Designing a small protein binder for a bacterial host attachment protein

How can one small protein satisfy a strand's backbone hydrogen bonds, a patch of greasy side chains and a scattering of charges all at once? That is the problem posed by this site on the host attachment protein of Gammaproteobacteria, where a strand edge lies beside a helix. Every structure and effect described here is a model's prediction, plausible but untested by experiment.

Target sequence: MTIWVVAADAARARIFSADTPQGGLREVTDLVHPESRAHARDAASDEPGTTFDRMGQGQHSMGKKVEPKDEEALRFAKELATMLDSARTAGQYDRLYVVASPRFLGVLRDALGESTRKLVAADIDKNLVAHKVEEIRAHLPARL

Starting binder, 90 residues: QESPFDIVRNFLLKYRDIRVMINNFPDGTIVLSVKMKSSDDQKEKFEKEFEKYAKKYGLKGYIIFSNSLEEYLKYQSLLLKLVDKYKKNQ

Modelled complex:
């Protein structure tokens, strides 16, 4: 049994393999698709009196207009899903764990093929992509 | 410090509007698959900077540039299969 763990956010994905259900993670590949930092909201420069959830402001308002950085995040999620679907078909993994923020996790799961979605054993609703591999492993079940 | 992935990720921190897949083969070879909207001169500069950086950390690396998203996705799939095949032949 080959187990993969994918830790991702809108800008990058790290793919790990576990050789045993109790073992550590070995990094297999990284995808880096950095979002422009000029598009990110800077918390230190908050608009007067408010800090908006990106999902509650630009994504949900009138006619569902998608800002360029959100469009790139959706595109990246589709690219990642396509890669995971292809790798499943090629027999490269038998079980999948996904680690991502709730918003990105939802977009990624929607983009996955049905057969691949069935191999997702668990989701971890945290953005841990920048964390050390040992910390990522610690947020996963002791037995994968 | 660490893994070859950490080393390469640190190199990539200063770049924007770039897509990179980092592959580490069991023999220690690093292959980057890169899509960037840049002139040939800028791609050559990127390659020279990466080679210099990688050598500083004792890594041997190669770069494959893609000119379209379709080509990038093709290399992404191919490289992932090659890494897997290389691992199984150990």
């Amino acid at each position: 049994m080959t187990i993969w763990v994918v830790a991702a956010d809108a800008a990058r994905a790290r793919i790990f393999s576990a050789d045993t259900p109790q073992g550590g993670l070995r990094e297999v590949t990284d995808l880096v698709h950095p979002e422009s930092r000029a598009h990110a909201r800077d918390a230190a420069s908050d608009e007067p009196g408010t800090t908006f959830d990106r999902m509650g402001q630009g994504q949900h308002s009138m006619g569902k207009k998608v800002e360029p950085k959100d469009e790139e995040a959706l595109r990246f999620a589709k690219e990642l899903a396509t890669m995971l679907d292809s790798a499943r078909t090629a027999g490269q993994y038998d079980r999948l764990y996904v680690v991502a923020s709730p918003r990105f996790l939802g977009v990624l799961r929607d983009a996955l093929g049905e057969s691949t979605r069935k191999l997702v054993a668990a989701d971890i609703d945290k953005n841990l992509v920048a964390h050390k591999v040992e910390e990522i492993r610690a947020h996963l079940p002791a037995r994968l | 410090q660490e893994s070859p992935f950490d080393i390469v990720r640190n190199f990539l921190l200063k770049y924007r509007d770039i897509r990179v897949m980092i592959n580490n083969f069991p023999d220690g070879t690093i292959v980057l698959s890169v899509k960037m909207k840049s002139s040939d001169d800028q791609k050559e500069k990127f390659e020279k900077e990466f080679e210099k950086y990688a050598k500083k950390y004792g890594l041997k690396g190669y770069i494959i540039f893609s000119n379209s998203l379709e080509e990038y996705l093709k290399y992404q799939s191919l490289l992932l299969k090659l890494v897997d095949k290389y691992k199984k032949n150990q």

The binder pairs its first strand with the target's strand edge, flanked by its first and third helices. Each round mutates the incumbent, the best design so far, and is compared with it. Mutations carry forward only when a new incumbent is declared. Target residues are labelled as such; all others are the binder's.

1. What do Arg16→His and Leu73→Pro do? Arg16, in a loop, grazes target Glu35 and Ser36, while Leu73, in the third helix, packs against target Glu79. Result: predicted affinity falls sharply. His16 has no steady contact, Pro73 meets target Ser86, and the binder shifts, taking Leu12 off target Val32. Proline may distort the helix, though neither mutation is tested alone.

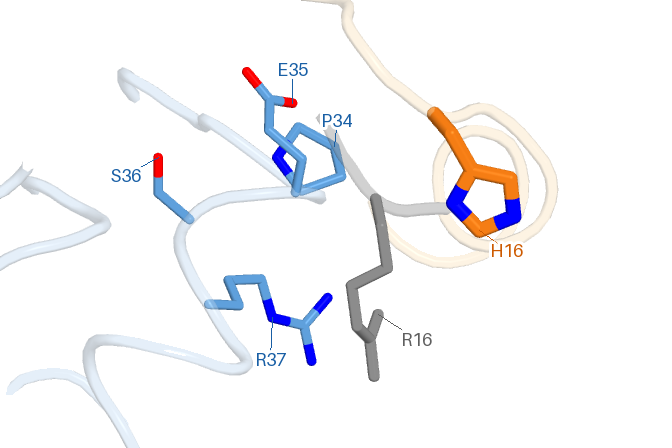
Arg16→His near target Glu35 and Ser36, with the old side chain gray, the new one orange and target residues blue. Throughout, dashed lines are the polar contacts of just the one model drawn; some don't hold up in repeat predictions, and the text doesn't count them.

2. How do Tyr15→Thr and Leu80→Gln fare? The loop's Tyr15 brushes target Pro34; Leu80, in the third helix, rests on target Trp4, Thr29 and Met83. Result: there is a large fall in predicted affinity. Thr15 still brushes the proline. Gln80 keeps target Trp4 but trades Thr29 and Met83 for Val28 and Gln92. A polar amide probably suits this greasy patch less well than leucine.

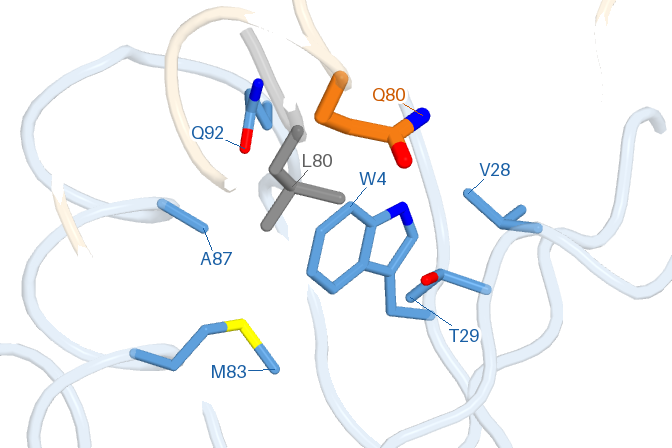
Leu80→Gln among target Trp4, Val28, Thr29, Met83 and Gln92.

3. What follows from Asp41→Glu and Lys87→Arg? Asp41, in the second helix, has no steady target contact. Lys87, in the third, forms a salt bridge with target Asp19 and lies against target Arg26. Result: predicted affinity rises, making this the new incumbent. Glu41 stays clear of the target, and Arg87 remains beside the like-charged arginine but loses the salt bridge. The contacts do not explain the gain.

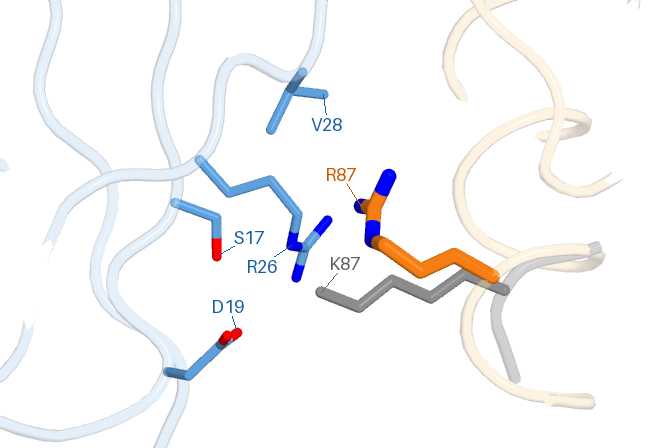
Lys87→Arg near target Asp19 and Arg26.

4. What happens with Val20→Pro and Lys81→Leu? Val20, in the first strand, hydrogen-bonds backbone to backbone with target Val32. Lys81, in the third helix, skims target Ala90 and Gln92. Result: predicted affinity falls steeply. Pro20 keeps a backbone bond and packs on target Val32, and Leu81 meets target Gln92, but Ile18 leaves target Pro34. Proline, rigid and lacking an amide hydrogen, may fit the strand poorly.

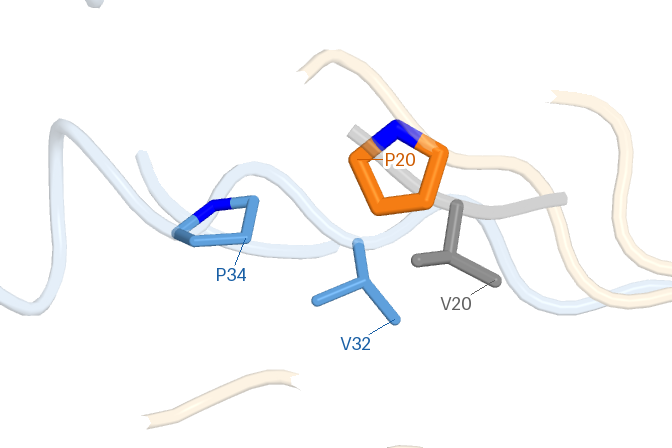
Val20→Pro beside target Val32 and Pro34.

5. What do Arg19→Leu, Asn23→His and Gln42→Glu bring? In the first strand, Arg19 touches target His33 and forms a salt bridge with target Glu79, close to target Arg75, while Asn23 hydrogen-bonds to target Thr29. Gln42, in the second helix, makes no steady contact. Result: predicted affinity rises, and all three mutations enter the incumbent. Leu19 packs against target Leu31, His33 and Glu79; His23 only grazes the threonine, and Glu42 stays clear. Better packing and less charge repulsion may outweigh the lost polar bonds, though the credit cannot be divided.

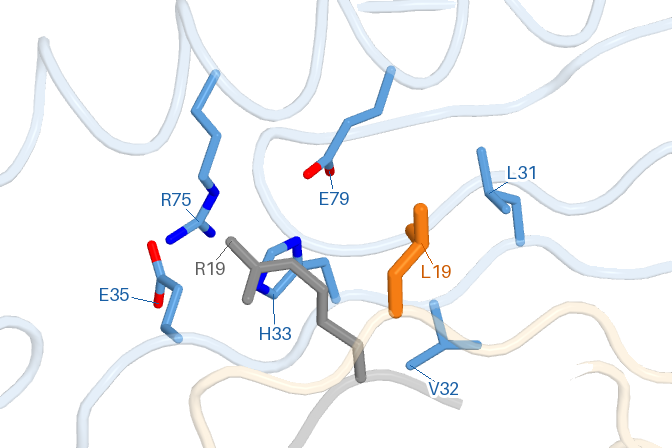
Arg19→Leu among target Leu31, His33, Arg75 and Glu79.

6. How does the third helix take Leu73→Lys and Gln76→His? Leu73 now rests on target Thr82, and Gln76 both packs on target Met83 and hydrogen-bonds to its backbone. Result: predicted affinity falls a long way. Both new residues keep the packing partners, but the hydrogen bond goes, and Met21 and Leu80 leave target Thr29. A stiff histidine ring may disturb how the helix sits.

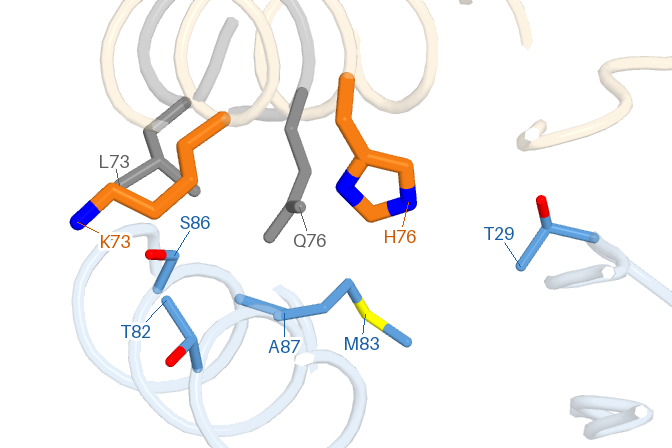
Gln76→His and Leu73→Lys beside target Thr82 and Met83.

7. What comes of Met21→Leu, His23→Phe and Gln76→His? Met21, in the first strand, touches target Thr29 and Met83, His23 grazes that threonine, and Gln76 holds that methionine. Result: the fall in predicted affinity is large. Leu21 contacts target Leu31 instead, Phe23 packs on target Thr29, and His76 again lacks the backbone bond. Sharing His76 with round 6 makes it a suspect, but the strand mutations may contribute.

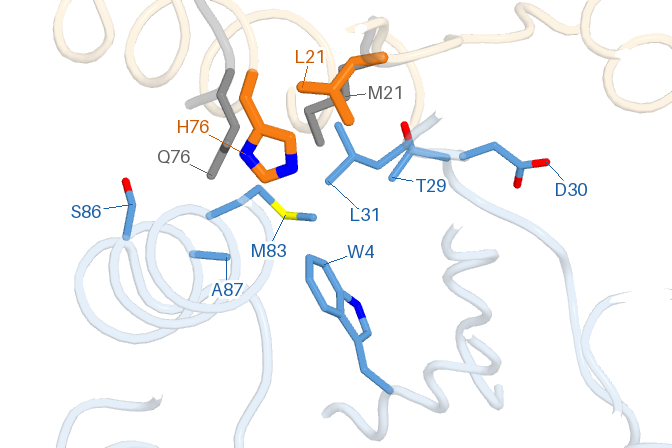
Met21→Leu and Gln76→His around target Thr29, Leu31 and Met83.

8. What about Leu73→Lys with Ser77→Val? Both lie in the third helix, Leu73 on target Thr82 and Ser77 just reaching target Ala90 and Gln92. Result: predicted affinity falls. Lys73 keeps its partner and Val77 meets target Ser86, but Gln76 loses its bond to the target backbone. Branched valine is a weak helix former, which might matter, as might the added charge.

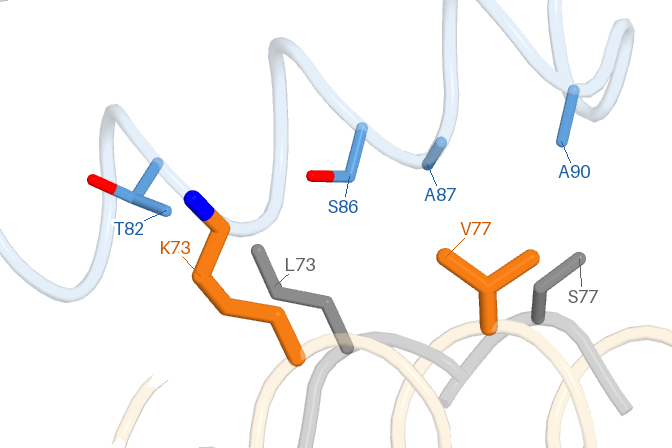
Leu73→Lys and Ser77→Val facing target Thr82, Ser86 and Ala90.

9. Where do Tyr72→Leu and Lys81→Asn lead? In the third helix, Tyr72 lightly touches target Leu31, and Lys81 skims target Ala90 and Gln92. Result: a rise in predicted affinity makes this the incumbent. Leu72 has no steady contact, while Asn81 hydrogen-bonds to target Gln92. Met21 gains target Leu31, Leu69 gains target Glu79, and Leu73 gains target Met83. Together, the mutations seem to seat the helix more closely.

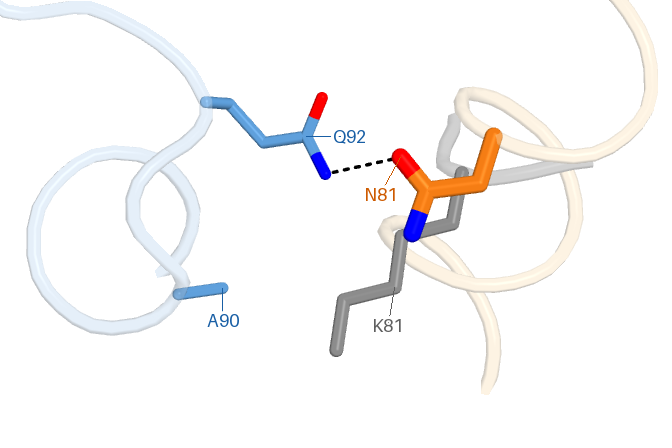
Lys81→Asn near target Ala90 and Gln92.

10. What is the effect of Phe5→Leu, Ile22→Leu and Leu80→Phe? Phe5, in the first helix, covers target Glu27 through Asp30. Ile22 makes backbone hydrogen bonds with target Thr29 and Asp30, and Leu80 touches target Trp4, Thr29 and Gln92. Result: predicted affinity falls heavily. Leu22 preserves the bonds, but Leu5 reaches only target Glu27, and Phe80 loses target Thr29. All three remain hydrophobic, so shape is the likely problem.

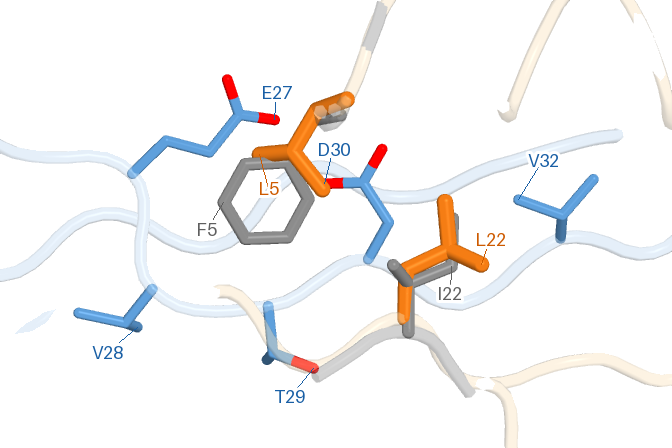
Ile22→Leu and Phe5→Leu along target Glu27 to Asp30.

11. What do Gln1→Gly and Ser33→Ala change? Neither Gln1, at the chain's start, nor Ser33, in the second strand, steadily touches the target. Result: predicted affinity is about the same. The replacements make no steady contact either, which probably explains why.

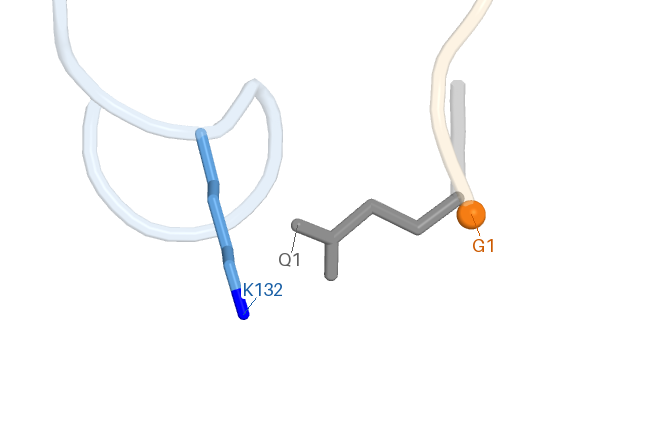
Gln1→Gly with target Lys132.

12. How do Leu19→Lys, Val20→His and Asn81→Tyr perform? Leu19 packs on target Leu31, His33 and Glu79, Val20 pairs with target Val32, and Asn81 bonds to target Gln92. Result: predicted affinity falls sharply. Lys19 gains a salt bridge to target Glu79 but leaves target Leu31. His20 keeps the pairing, Tyr81 has no steady partner, and the binder shifts. The new charge pair apparently cannot repay the disrupted packing.

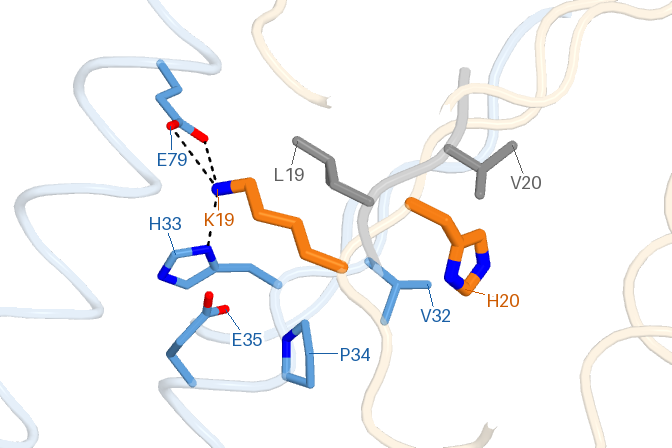
Leu19→Lys and Val20→His near target Val32, His33 and Glu79, with the old binder laid onto the new pose.

13. What happens with Leu73→Asn and Gln76→Met? Leu73 touches target Thr82 and Met83, and Gln76 bonds to that methionine's backbone. Result: predicted affinity holds roughly level. Both replacements pack on target Met83 and Ser86, and Met76 also reaches target Ala87. Wider packing may offset the missing hydrogen bond, which is evidently not indispensable.

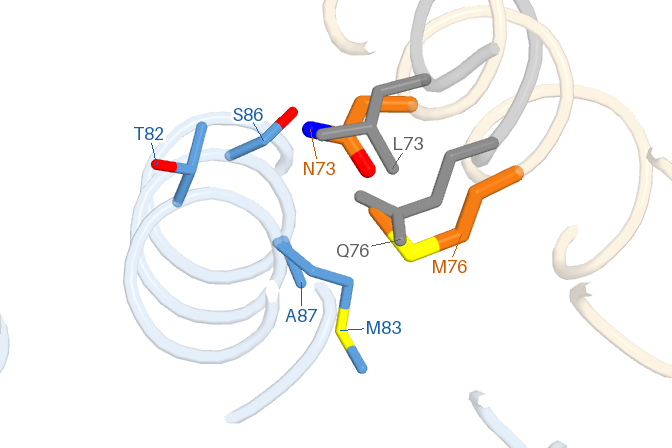
Gln76→Met and Leu73→Asn facing target Met83, Ser86 and Ala87.

14. What follows from Arg9→His and Arg16→Lys? Arg9, in the first helix, forms salt bridges with target Glu27 and Asp30 but lies near target Arg12 and Arg14. Arg16 now rests on target Ser36. Result: predicted affinity is essentially unchanged. Lys16 loses contact, His9 packs on target Arg12 and Val32, and Asp6 forms a salt bridge with that arginine. New contacts and reduced repulsion plausibly balance the lost bridges.

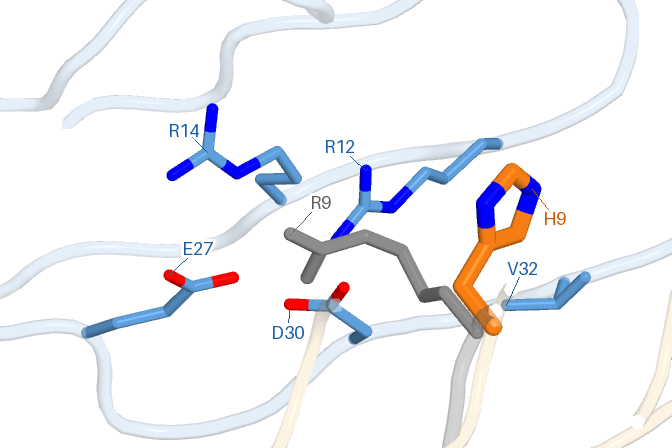
Arg9→His among target Arg12, Arg14, Glu27, Asp30 and Val32.

15. What comes of Arg9→Phe, His23→Tyr and Arg87→Gln? Arg9 bridges to target Glu27 and Asp30, His23 grazes target Thr29, and Arg87 lies against target Arg26. Result: there is no clear change in predicted affinity. Tyr23 and Gln87 keep the same neighbours. Phe9 packs on target Arg12 and Val32, and the Asp6 bridge reappears, suggesting that a ring can stand in for arginine here.

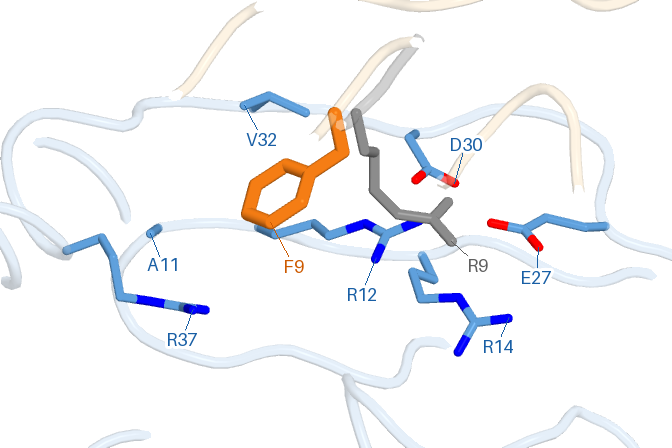
Arg9→Phe near target Arg12, Glu27, Asp30 and Val32.

16. What do Leu19→Arg, Ser77→Val and Asn81→Glu do? Leu19 rests on target Leu31, His33 and Glu79, Ser77 skims target Ala90 and Gln92, and Asn81 bonds to that glutamine. Result: predicted affinity falls. Arg19 forms salt bridges with target Glu72 and Glu79, but sits near target Arg75 and leaves target Leu31. Val77 meets target Ala90, while Glu81 loses the hydrogen bond. As in round 12, salt bridges seem too little to cover the losses.

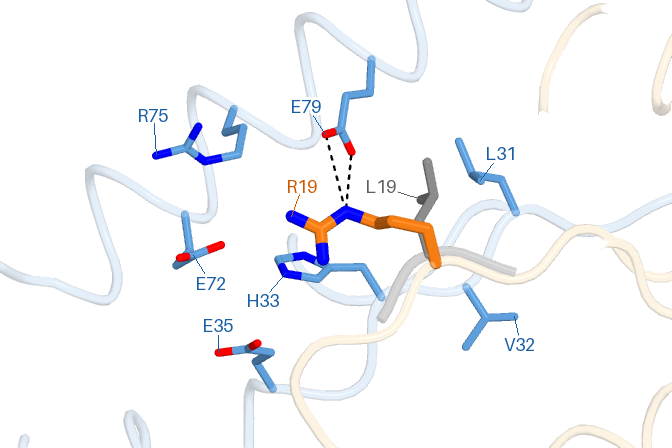
Leu19→Arg among target Leu31, His33, Glu72, Arg75 and Glu79.

17. How do Gln1→Arg, Tyr15→Val and Arg16→Gln fare? Gln1 has no steady partner, Tyr15 brushes target Pro34, and Arg16 touches target Ser36. Result: predicted affinity stays about where it was. Val15 still brushes the proline, and Arg1 and Gln16 make no steady contact. These loop side chains seem to matter little, pointing toward positions 73 and 80 for the falls in rounds 1 and 2.

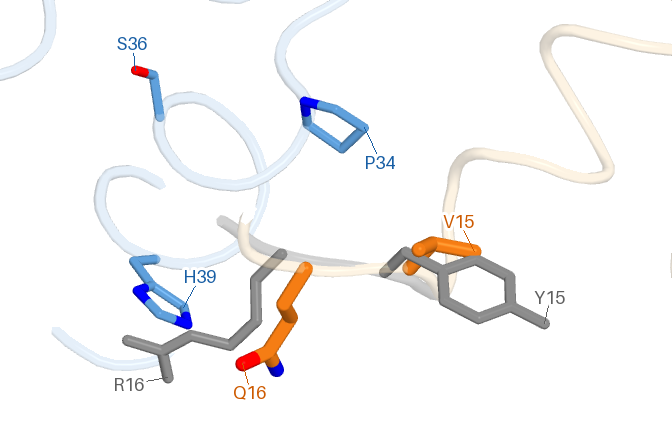
Arg16→Gln and Tyr15→Val near target Pro34 and Ser36.

18. How does the first strand take Leu19→Lys, Ile22→His and His23→Asn? Leu19 touches target Leu31, His33 and Glu79, Ile22 pairs with and packs on target Asp30, and His23 grazes target Thr29. Result: a steep fall in predicted affinity follows. Lys19 again trades target Leu31 for a salt bridge. His22 keeps its backbone bonds but loses the packing, Asn23 merely grazes, and Gln76 leaves target Met83. The strand probably needs nonpolar packing as well as pairing.

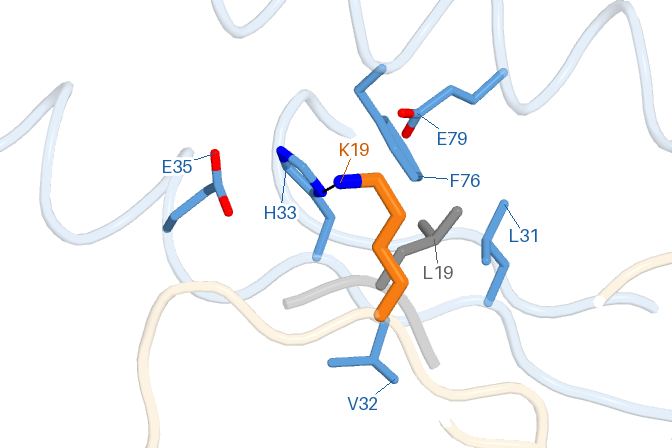
Leu19→Lys near target Leu31, His33 and Glu79.

19. What happens with Arg9→Gly and Leu12→Lys? In the first helix, Arg9 bridges to target Glu27 and Asp30, and Leu12 covers target Val32. Result: predicted affinity falls sharply. Neither replacement holds a contact, and the binder shifts, drawing Phe5 toward target Arg12 and Val32. Since rings are tolerated at position 9, lost bulk, glycine's flexibility or lysine's charge is a likelier cause than the missing salt bridges.

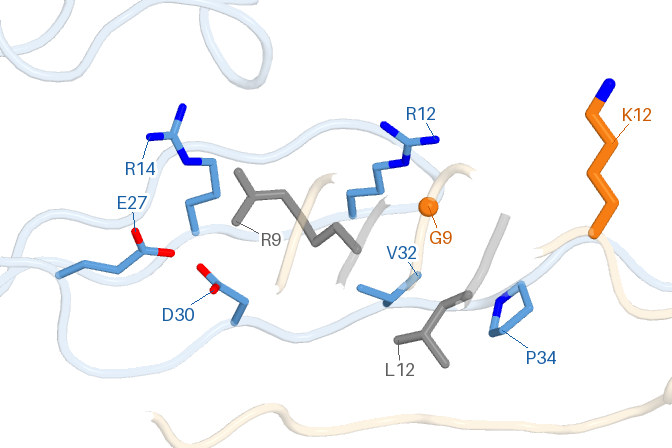
Arg9→Gly and Leu12→Lys near target Glu27, Asp30 and Val32.

The best design is the incumbent from round 9, carrying Arg19→Leu, Asn23→His, Asp41→Glu, Gln42→Glu, Tyr72→Leu, Lys81→Asn and Lys87→Arg. Its predicted affinity is far above the starting binder's, and its interface is modelled with confidence.

Final binder: QESPFDIVRNFLLKYRDILVMIHNFPDGTIVLSVKMKSSDEEKEKFEKEFEKYAKKYGLKGYIIFSNSLEELLKYQSLLLNLVDKYRKNQ

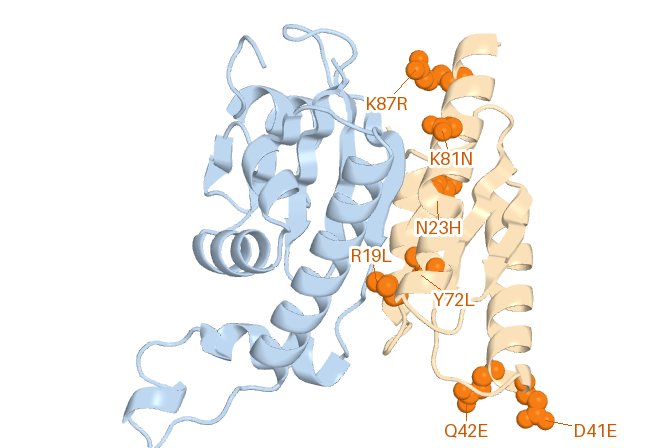
The final complex, with the target pale blue, the binder pale orange and side chains that differ from the start as orange spheres.

What does this target want? Mutations came in groups, so each preference is an inference. The predictions favor a strand paired with target Thr29, Asp30 and Val32 through Val20 and Ile22, with Leu19 and Met21 covering target Leu31 and its neighbours. In the first helix, they favor Phe5 across the target strand, Leu12 on target Val32, and arginine or a ring at position 9. In the third, they favor Leu80 against target Trp4 and Thr29, Asn81 bonded to target Gln92, and Leu73 with Gln76 on target Met83, where Asn73 with Met76 does about as well. Positions 1, 15, 16, 23, 33 and 87 appear to allow some freedom.

The predictions weigh against proline in the contacting strand or helix, a positive charge at 19 or 73, histidine at 20, 22 or 76, valine at 77, glutamine or phenylalanine at 80, and Gly9 with Lys12. Overall, they favor well-fitted nonpolar packing around the paired strand over extra salt bridges.